# Designing a minibinder against a putative minor capsid protein

Target, a putative minor capsid protein from Candidatus Pseudoruminococcus (possibly a single domain): MSLFTQYFKDSVSVQNYIGVNDFGDTQYDSTKDMLCRVEYKTQETLDSKGNKVISTAVIYSDKPISPLSIVFVNDIKYTVKSCAPIMNLMGQLDHYEITL

Starting binder, 94 residues: DRERRILKNIRNSRRHLRRAYRWFIEEYREAKGSGARREARREFLGFLRRFRAQAEQLRPSLDPERDAELIRLLELARRMARFAERDAEEREHD

Predicted complex (target, then binder):
Amino acid sequence: MSLFTQYFKDSVSVQNYIGVNDFGDTQYDSTKDMLCRVEYKTQETLDSKGNKVISTAVIYSDKPISPLSIVFVNDIKYTVKSCAPIMNLMGQLDHYEITL
Amino acid sequence: DRERRILKNIRNSRRHLRRAYRWFIEEYREAKGSGARREARREFLGFLRRFRAQAEQLRPSLDPERDAELIRLLELARRMARFAERDAEEREHD
């Protein structure tokens, strides 16, 4: 359980990236809502392929959201650029930092 | 190795502490009424108590040099707590 859990009060909708099917179509899991903290900030980050990209929002949450997944924040569509696990003082997983 | 990982965790936790403080300030500034402000302060002080509990679990296994860094982190947390309590005291005088 994250030290930050009481701050995770924003609701977002997530369609997790599964992969690409035999016909080349991108596949997503069913839409699920989750609680998190959303911050709107512009920053340079690295996507899953190592390319420099501009992120305009960050999600802090107890659950991971894979790169390439779709996230709706107040009906605005984002594609996840990165997902990093964040450790506490004890070196244990605390939460995830997800750039949109 | 282990010592490098512990030092990295302490440095990352300083960032965690500052982030929680920023979120406290944001909620406090946006709060509508004294009840909402008290709740924001209560949430932040709760975060600090849990943070200190984790730090105390770590302290017995640290060498003196790393203990000094953790002590500085705990002093920062204490200053944040005193500031949060002082803000409430000042408003009670109005």

Two binder helices cover the site. On the target, Leu3, Phe4 and Tyr7 form a hydrophobic patch, strands present the charged Lys9, Arg37, Glu39 and Glu97, and a loop exposes Leu89 and Met90. Nothing here is measured: all structures and binding effects are computed predictions.

Each mutant is made from, and compared with, the best design so far. Substitutions are always in the binder.

## Gln57 to Asp

Is the interaction likely to be reinforced by Gln57 to Asp?

Result: No, likely left as is. Both side chains rest against the target's Met90, so this helix 2 position seems to tolerate a shorter, charged residue. The starting design stays.

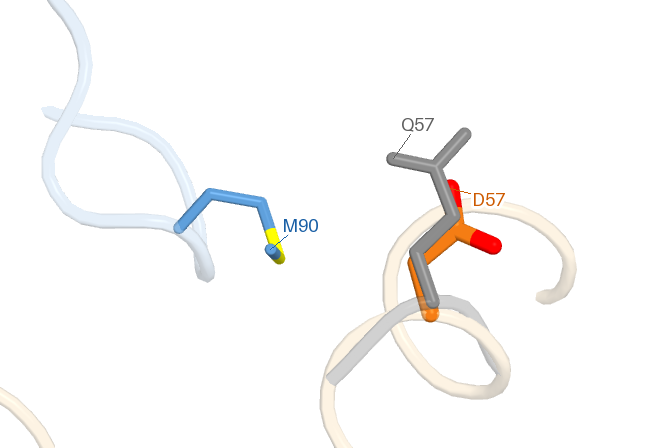
Gln57 to Asp beside the target's Met90, with the old side chain gray, the new one orange and target residues blue. In every panel, a dashed line is a polar contact in that particular model; the text follows the consensus of the predictions, so the two can differ.

## Trp23 to Phe and Arg50 to Gly

Is binding worse or better with Trp23 to Phe and Arg50 to Gly?

Result: Neither; it is predicted to be about the same. In helix 1, Phe23 keeps tryptophan's packing against the target's Phe4, Tyr7, Arg37 and Tyr60, but cannot hydrogen-bond to Glu39. In helix 2, Gly50 gives up hydrogen bonds to the target's Gln6 and Leu3 backbone. These bonds appear dispensable, and neither substitution is kept.

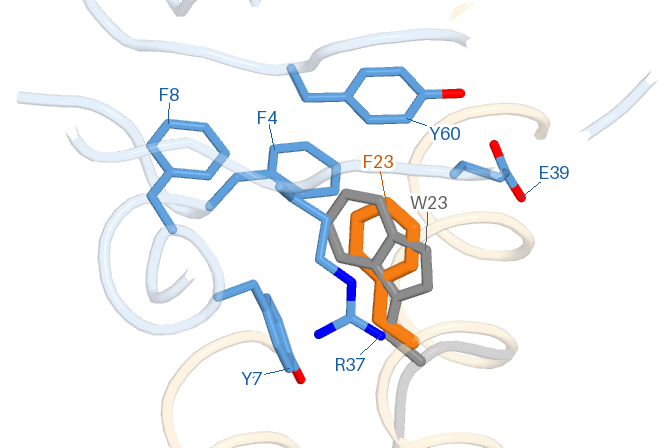
Trp23 to Phe among the target's Phe4, Tyr7, Arg37, Glu39 and Tyr60.

## Arg50 to Leu and Gln57 to Tyr

How would you describe the effect of Arg50 to Leu with Gln57 to Tyr?

Result: The pair leaves predicted binding unchanged. Leu50 trades arginine's hydrogen bonds for packing on the target's Leu3, while Tyr57 still meets Met90. The pair is set aside.

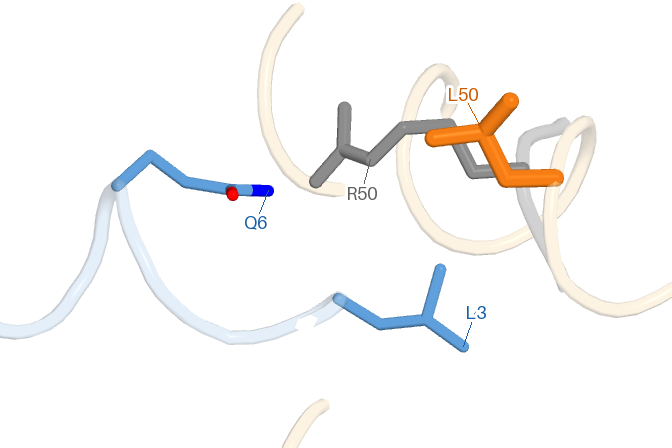
Arg50 to Leu with the target's Leu3 and Gln6.

## Phe44 to Asp and Arg50 to Gly

What do Phe44 to Asp and Arg50 to Gly do to binding?

Result: They greatly weaken predicted binding, and are dropped. No reliable bound arrangement emerges, so there are no new contacts to read. Gly50 is tolerated alongside Phe23, which casts suspicion on Asp44. Phe44 only grazes the target's Tyr7, but it may support helix 2 through hydrophobic packing that a carboxylate would disrupt.

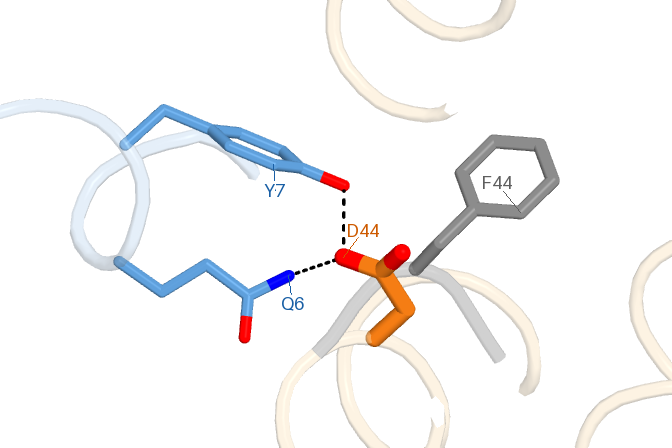
Phe44 to Asp near the target's Gln6 and Tyr7.

## Leu58 to Tyr

Does the Leu58 to Tyr mutant gain or lose affinity?

Result: Neither; modelled affinity holds. Leucine in helix 2 touches the target's Met90, and the larger tyrosine also reaches Leu89. The extra reach brings no evident benefit, so leucine stays.

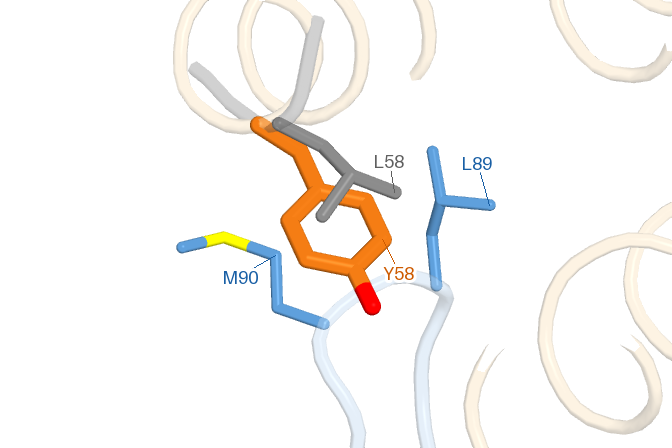
Leu58 to Tyr beside the target's Leu89 and Met90.

## Asn9 to Phe and Gln57 to Glu

Do Asn9 to Phe and Gln57 to Glu make this a weaker binder?

Result: Yes, it is predicted to be weaker. Asn9 in helix 1 packs against the target's Leu89, whereas Phe9 only brushes Leu89 and Gly91. Glu57 keeps the Met90 contact. Since position 57 accepts Asp and Tyr, a poorly fitting ring at 9 is the likelier cause, though it is not tested alone. Both are discarded.

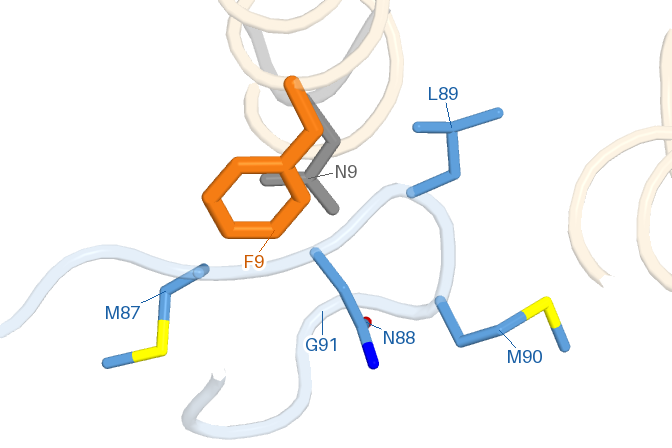
Asn9 to Phe by the target's Met87 through Gly91.

## Phe47 to Tyr

Is the interaction likely to be reinforced by Phe47 to Tyr?

Result: No, likely much the same. Either ring packs from helix 2 onto the target's Leu3 and Phe4, and the added hydroxyl finds no target partner. Phenylalanine remains.

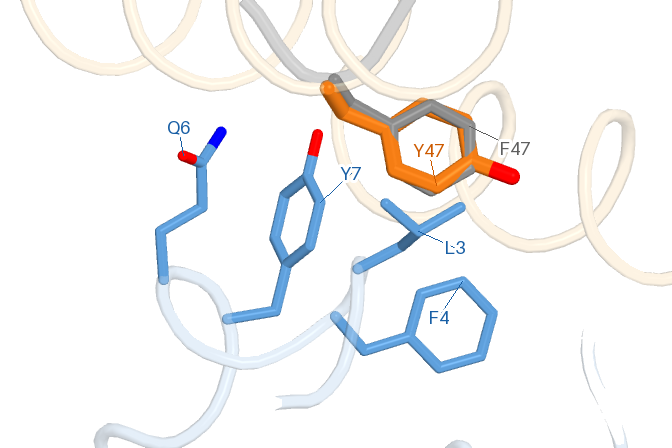
Phe47 to Tyr with the target's Leu3, Phe4, Gln6 and Tyr7.

## Arg15 to Gln

Is binding worse or better with Arg15 to Gln?

Result: Neither, by prediction. In this comparison, neither residue makes lasting target contact from helix 1, which may be why removing the charge matters little. Arginine is retained.

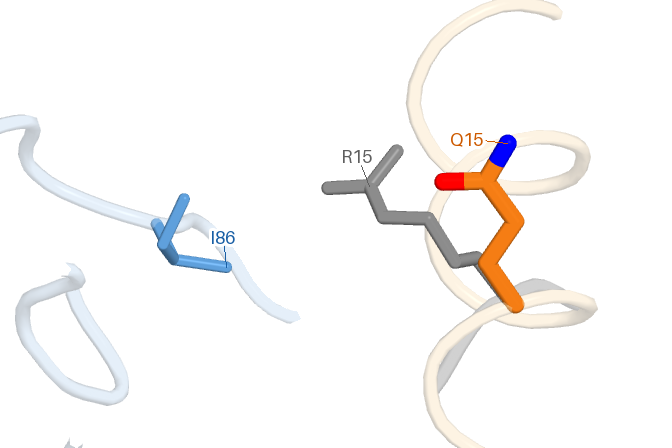
Arg15 to Gln, shown with the target's Ile86.

## Phe47 to Trp

How does Phe47 to Trp affect binding?

Result: It leaves computed binding about level. Tryptophan preserves the packing on the target's Leu3 and Phe4, reaches Tyr7 and hydrogen-bonds to the Leu3 backbone. Meanwhile the binder's Glu43 loses its packing on Gln6. More contacts at one position need not improve the whole, and the substitution is not adopted.

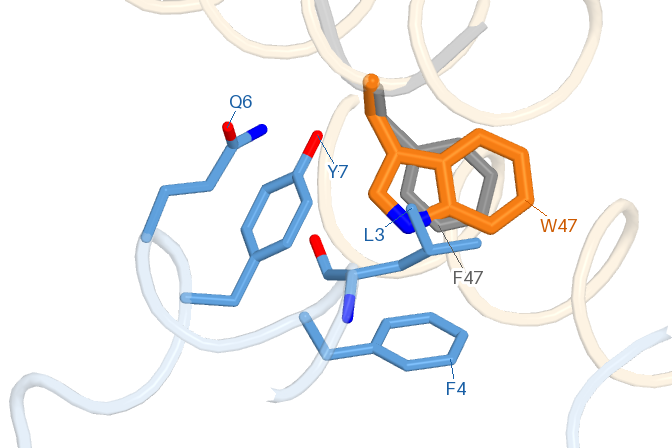
Phe47 to Trp against the target's Leu3, Phe4, Gln6 and Tyr7.

## Ser13 to Ala and His16 to Met

What do Ser13 to Ala and His16 to Met do to binding?

Result: They strengthen predicted binding, giving a new best design so far. Both lie in helix 1. Ala13 touches the target's Leu89 as serine does. His16 packs on the target's Phe4 and Ile86, whereas Met16 lies against Leu3, Phe4, Asp94 and His95. The binder's Arg19 gains a hydrogen bond to Tyr60, although its Glu27 loses a salt bridge to Lys9.

Flexible, nonpolar methionine may fit this partly hydrophobic surface better, and alanine generally favors helices. Neither can be credited alone, and both carry forward.

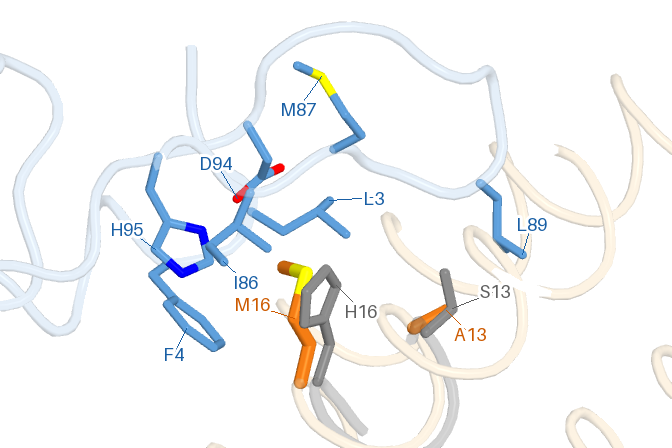
His16 to Met and Ser13 to Ala with the target's Leu3, Phe4, Ile86, Leu89, Asp94 and His95.

## Phe24 to Leu

Does the Phe24 to Leu mutant gain or lose affinity?

Result: Neither; expected affinity is about unchanged. Phe24 in helix 1 just skims the target's Tyr7, and leucine makes no sustained target contact. The ring seems peripheral to binding, and the design stays as it is.

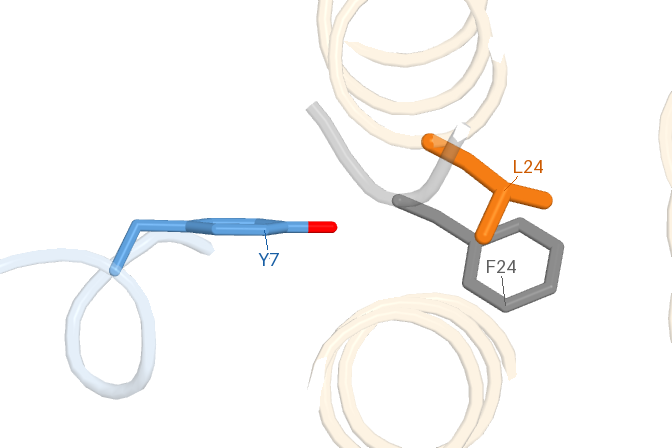
Phe24 to Leu near the target's Tyr7.

## Asn9 to Ser

Does Asn9 to Ser make this a weaker binder?

Result: No, predicted binding is unchanged. Serine touches the target's Leu89 just as asparagine does, consistent with a position that suits small side chains. Asn9 stays.

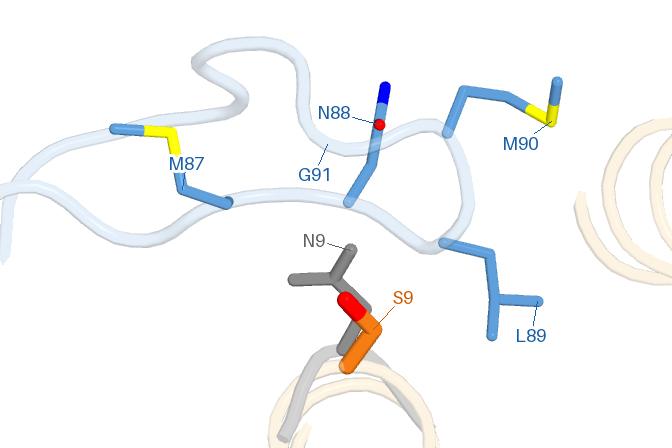
Asn9 to Ser beside the target's Met87 through Gly91.

## Gln54 to Arg

Is the interaction likely to be reinforced by Gln54 to Arg?

Result: No, likely undermined. Gln54 in helix 2 packs on the target's Leu3 and Asn88. Arginine keeps only Leu3 and forms no salt bridge. Its length and unpaired charge may be awkward here, and it is rejected.

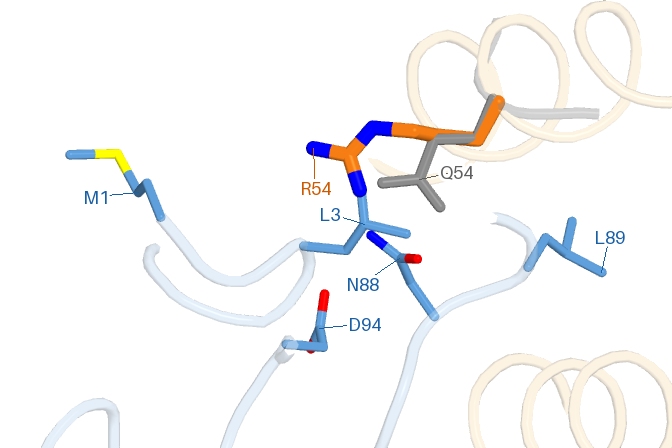
Gln54 to Arg among the target's Met1, Leu3, Asn88, Leu89 and Asp94.

## Ala20 to Gln

Is binding worse or better with Ala20 to Gln?

Result: Far worse, as modelled. Ala20 in helix 1 lightly touches the target's Phe4 and Tyr7, and glutamine packs against both. However, the binder's Met16 loses Leu3 and Asp94, and its Arg19 loses Phe4. The larger, polar side chain probably wedges into a tight hydrophobic space and displaces its neighbors. Alanine stays.

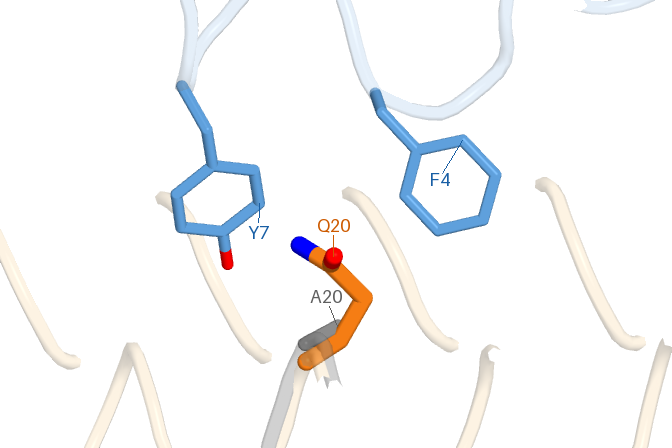
Ala20 to Gln against the target's Phe4 and Tyr7.

## Phe44 to Ile and Phe51 to His

How do Phe44 to Ile and Phe51 to His affect binding?

Result: They impair predicted binding and are not kept. Position 44 gains a backbone hydrogen bond with the target's Tyr7, while His51, like phenylalanine, only grazes Leu3 and Leu89. These contacts do not explain the loss. Both mutants that replace Phe44 fare poorly, suggesting a structural role, but each carries a second substitution.

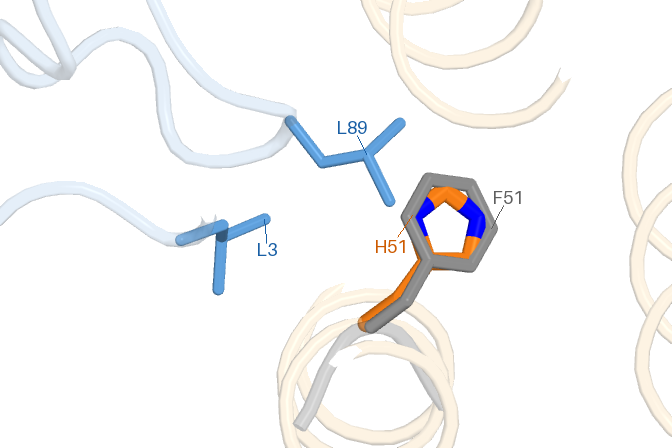
Phe51 to His near the target's Leu3 and Leu89.

## Gln54 to Ala

What does Gln54 to Ala do to binding?

Result: Nothing notable; predicted binding holds steady. Alanine gives up the packing on the target's Leu3 and Asn88 and only brushes Leu89 and Met90. Arginine's penalty therefore probably comes from its bulk or charge rather than the missing Asn88 contact. Gln54 remains.

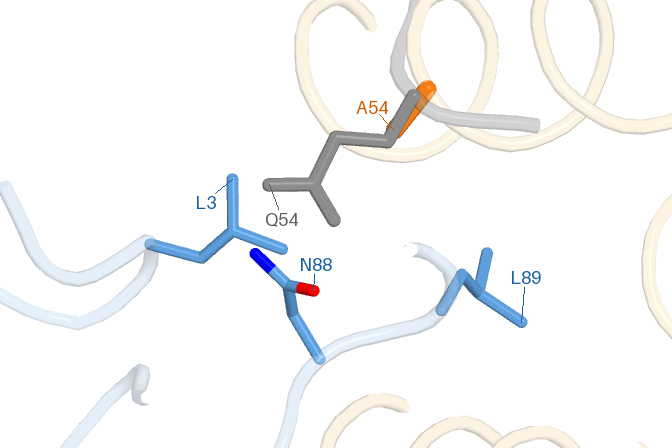
Gln54 to Ala with the target's Leu3, Asn88 and Leu89.

## Glu43 to Ile

Does the Glu43 to Ile mutant gain or lose affinity?

Result: It gains predicted affinity and is kept. Glu43 in helix 2 forms a salt bridge with the target's Lys9. Isoleucine instead packs on Gln6 and Tyr7, and the binder's Ala20 gains a backbone hydrogen bond to Tyr7. Covering the aromatic patch plausibly outweighs an ion pair that competes with water.

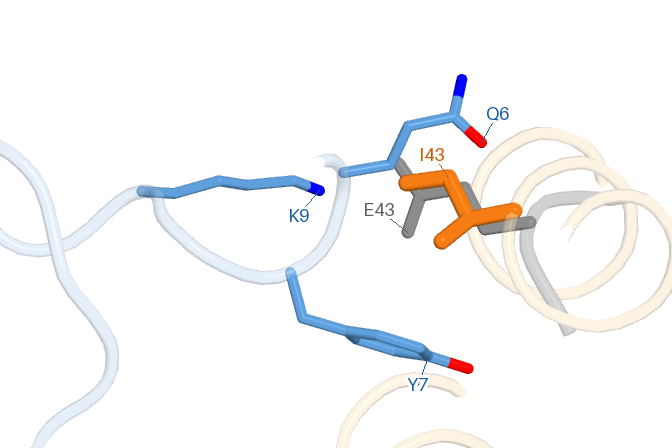
Glu43 to Ile with the target's Gln6, Tyr7 and Lys9.

## What the target wants

The best design overall carries Ser13 to Ala, His16 to Met and Glu43 to Ile, and is predicted to bind far better than the start, with a confidently modelled interface.

Final binder: DRERRILKNIRNARRMLRRAYRWFIEEYREAKGSGARREARRIFLGFLRRFRAQAEQLRPSLDPERDAELIRLLELARRMARFAERDAEEREHD

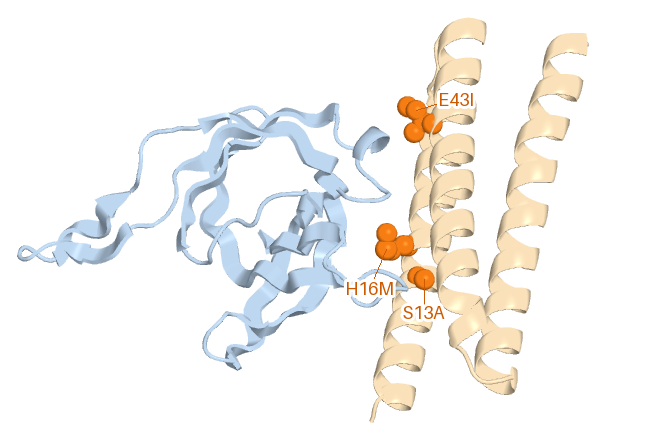
The final complex, with the target pale blue, the binder pale orange and the substituted side chains as orange spheres.

The predictions favor close, nonpolar packing around the target's Leu3, Phe4 and Tyr7. On the binder, that means Met16 together with Ala13, a small residue at 20, Ile43, and aromatic rings at 23 and 47, where more than one ring type serves.

Charge pairing borders this patch in the final model: the binder's Arg15 and Arg19 meet the target's Glu97, Arg22 meets Glu39, and Glu26 and Glu27 meet Arg37. These pairs are largely untested. Binder positions 50, 57 and 58 tolerate varied side chains without predicted gain.

The predictions argue against glutamine at 20 and arginine at 54. Less certainly, since these substitutions come in pairs, they disfavor a large ring at 9 and replacing Phe44 or Phe51.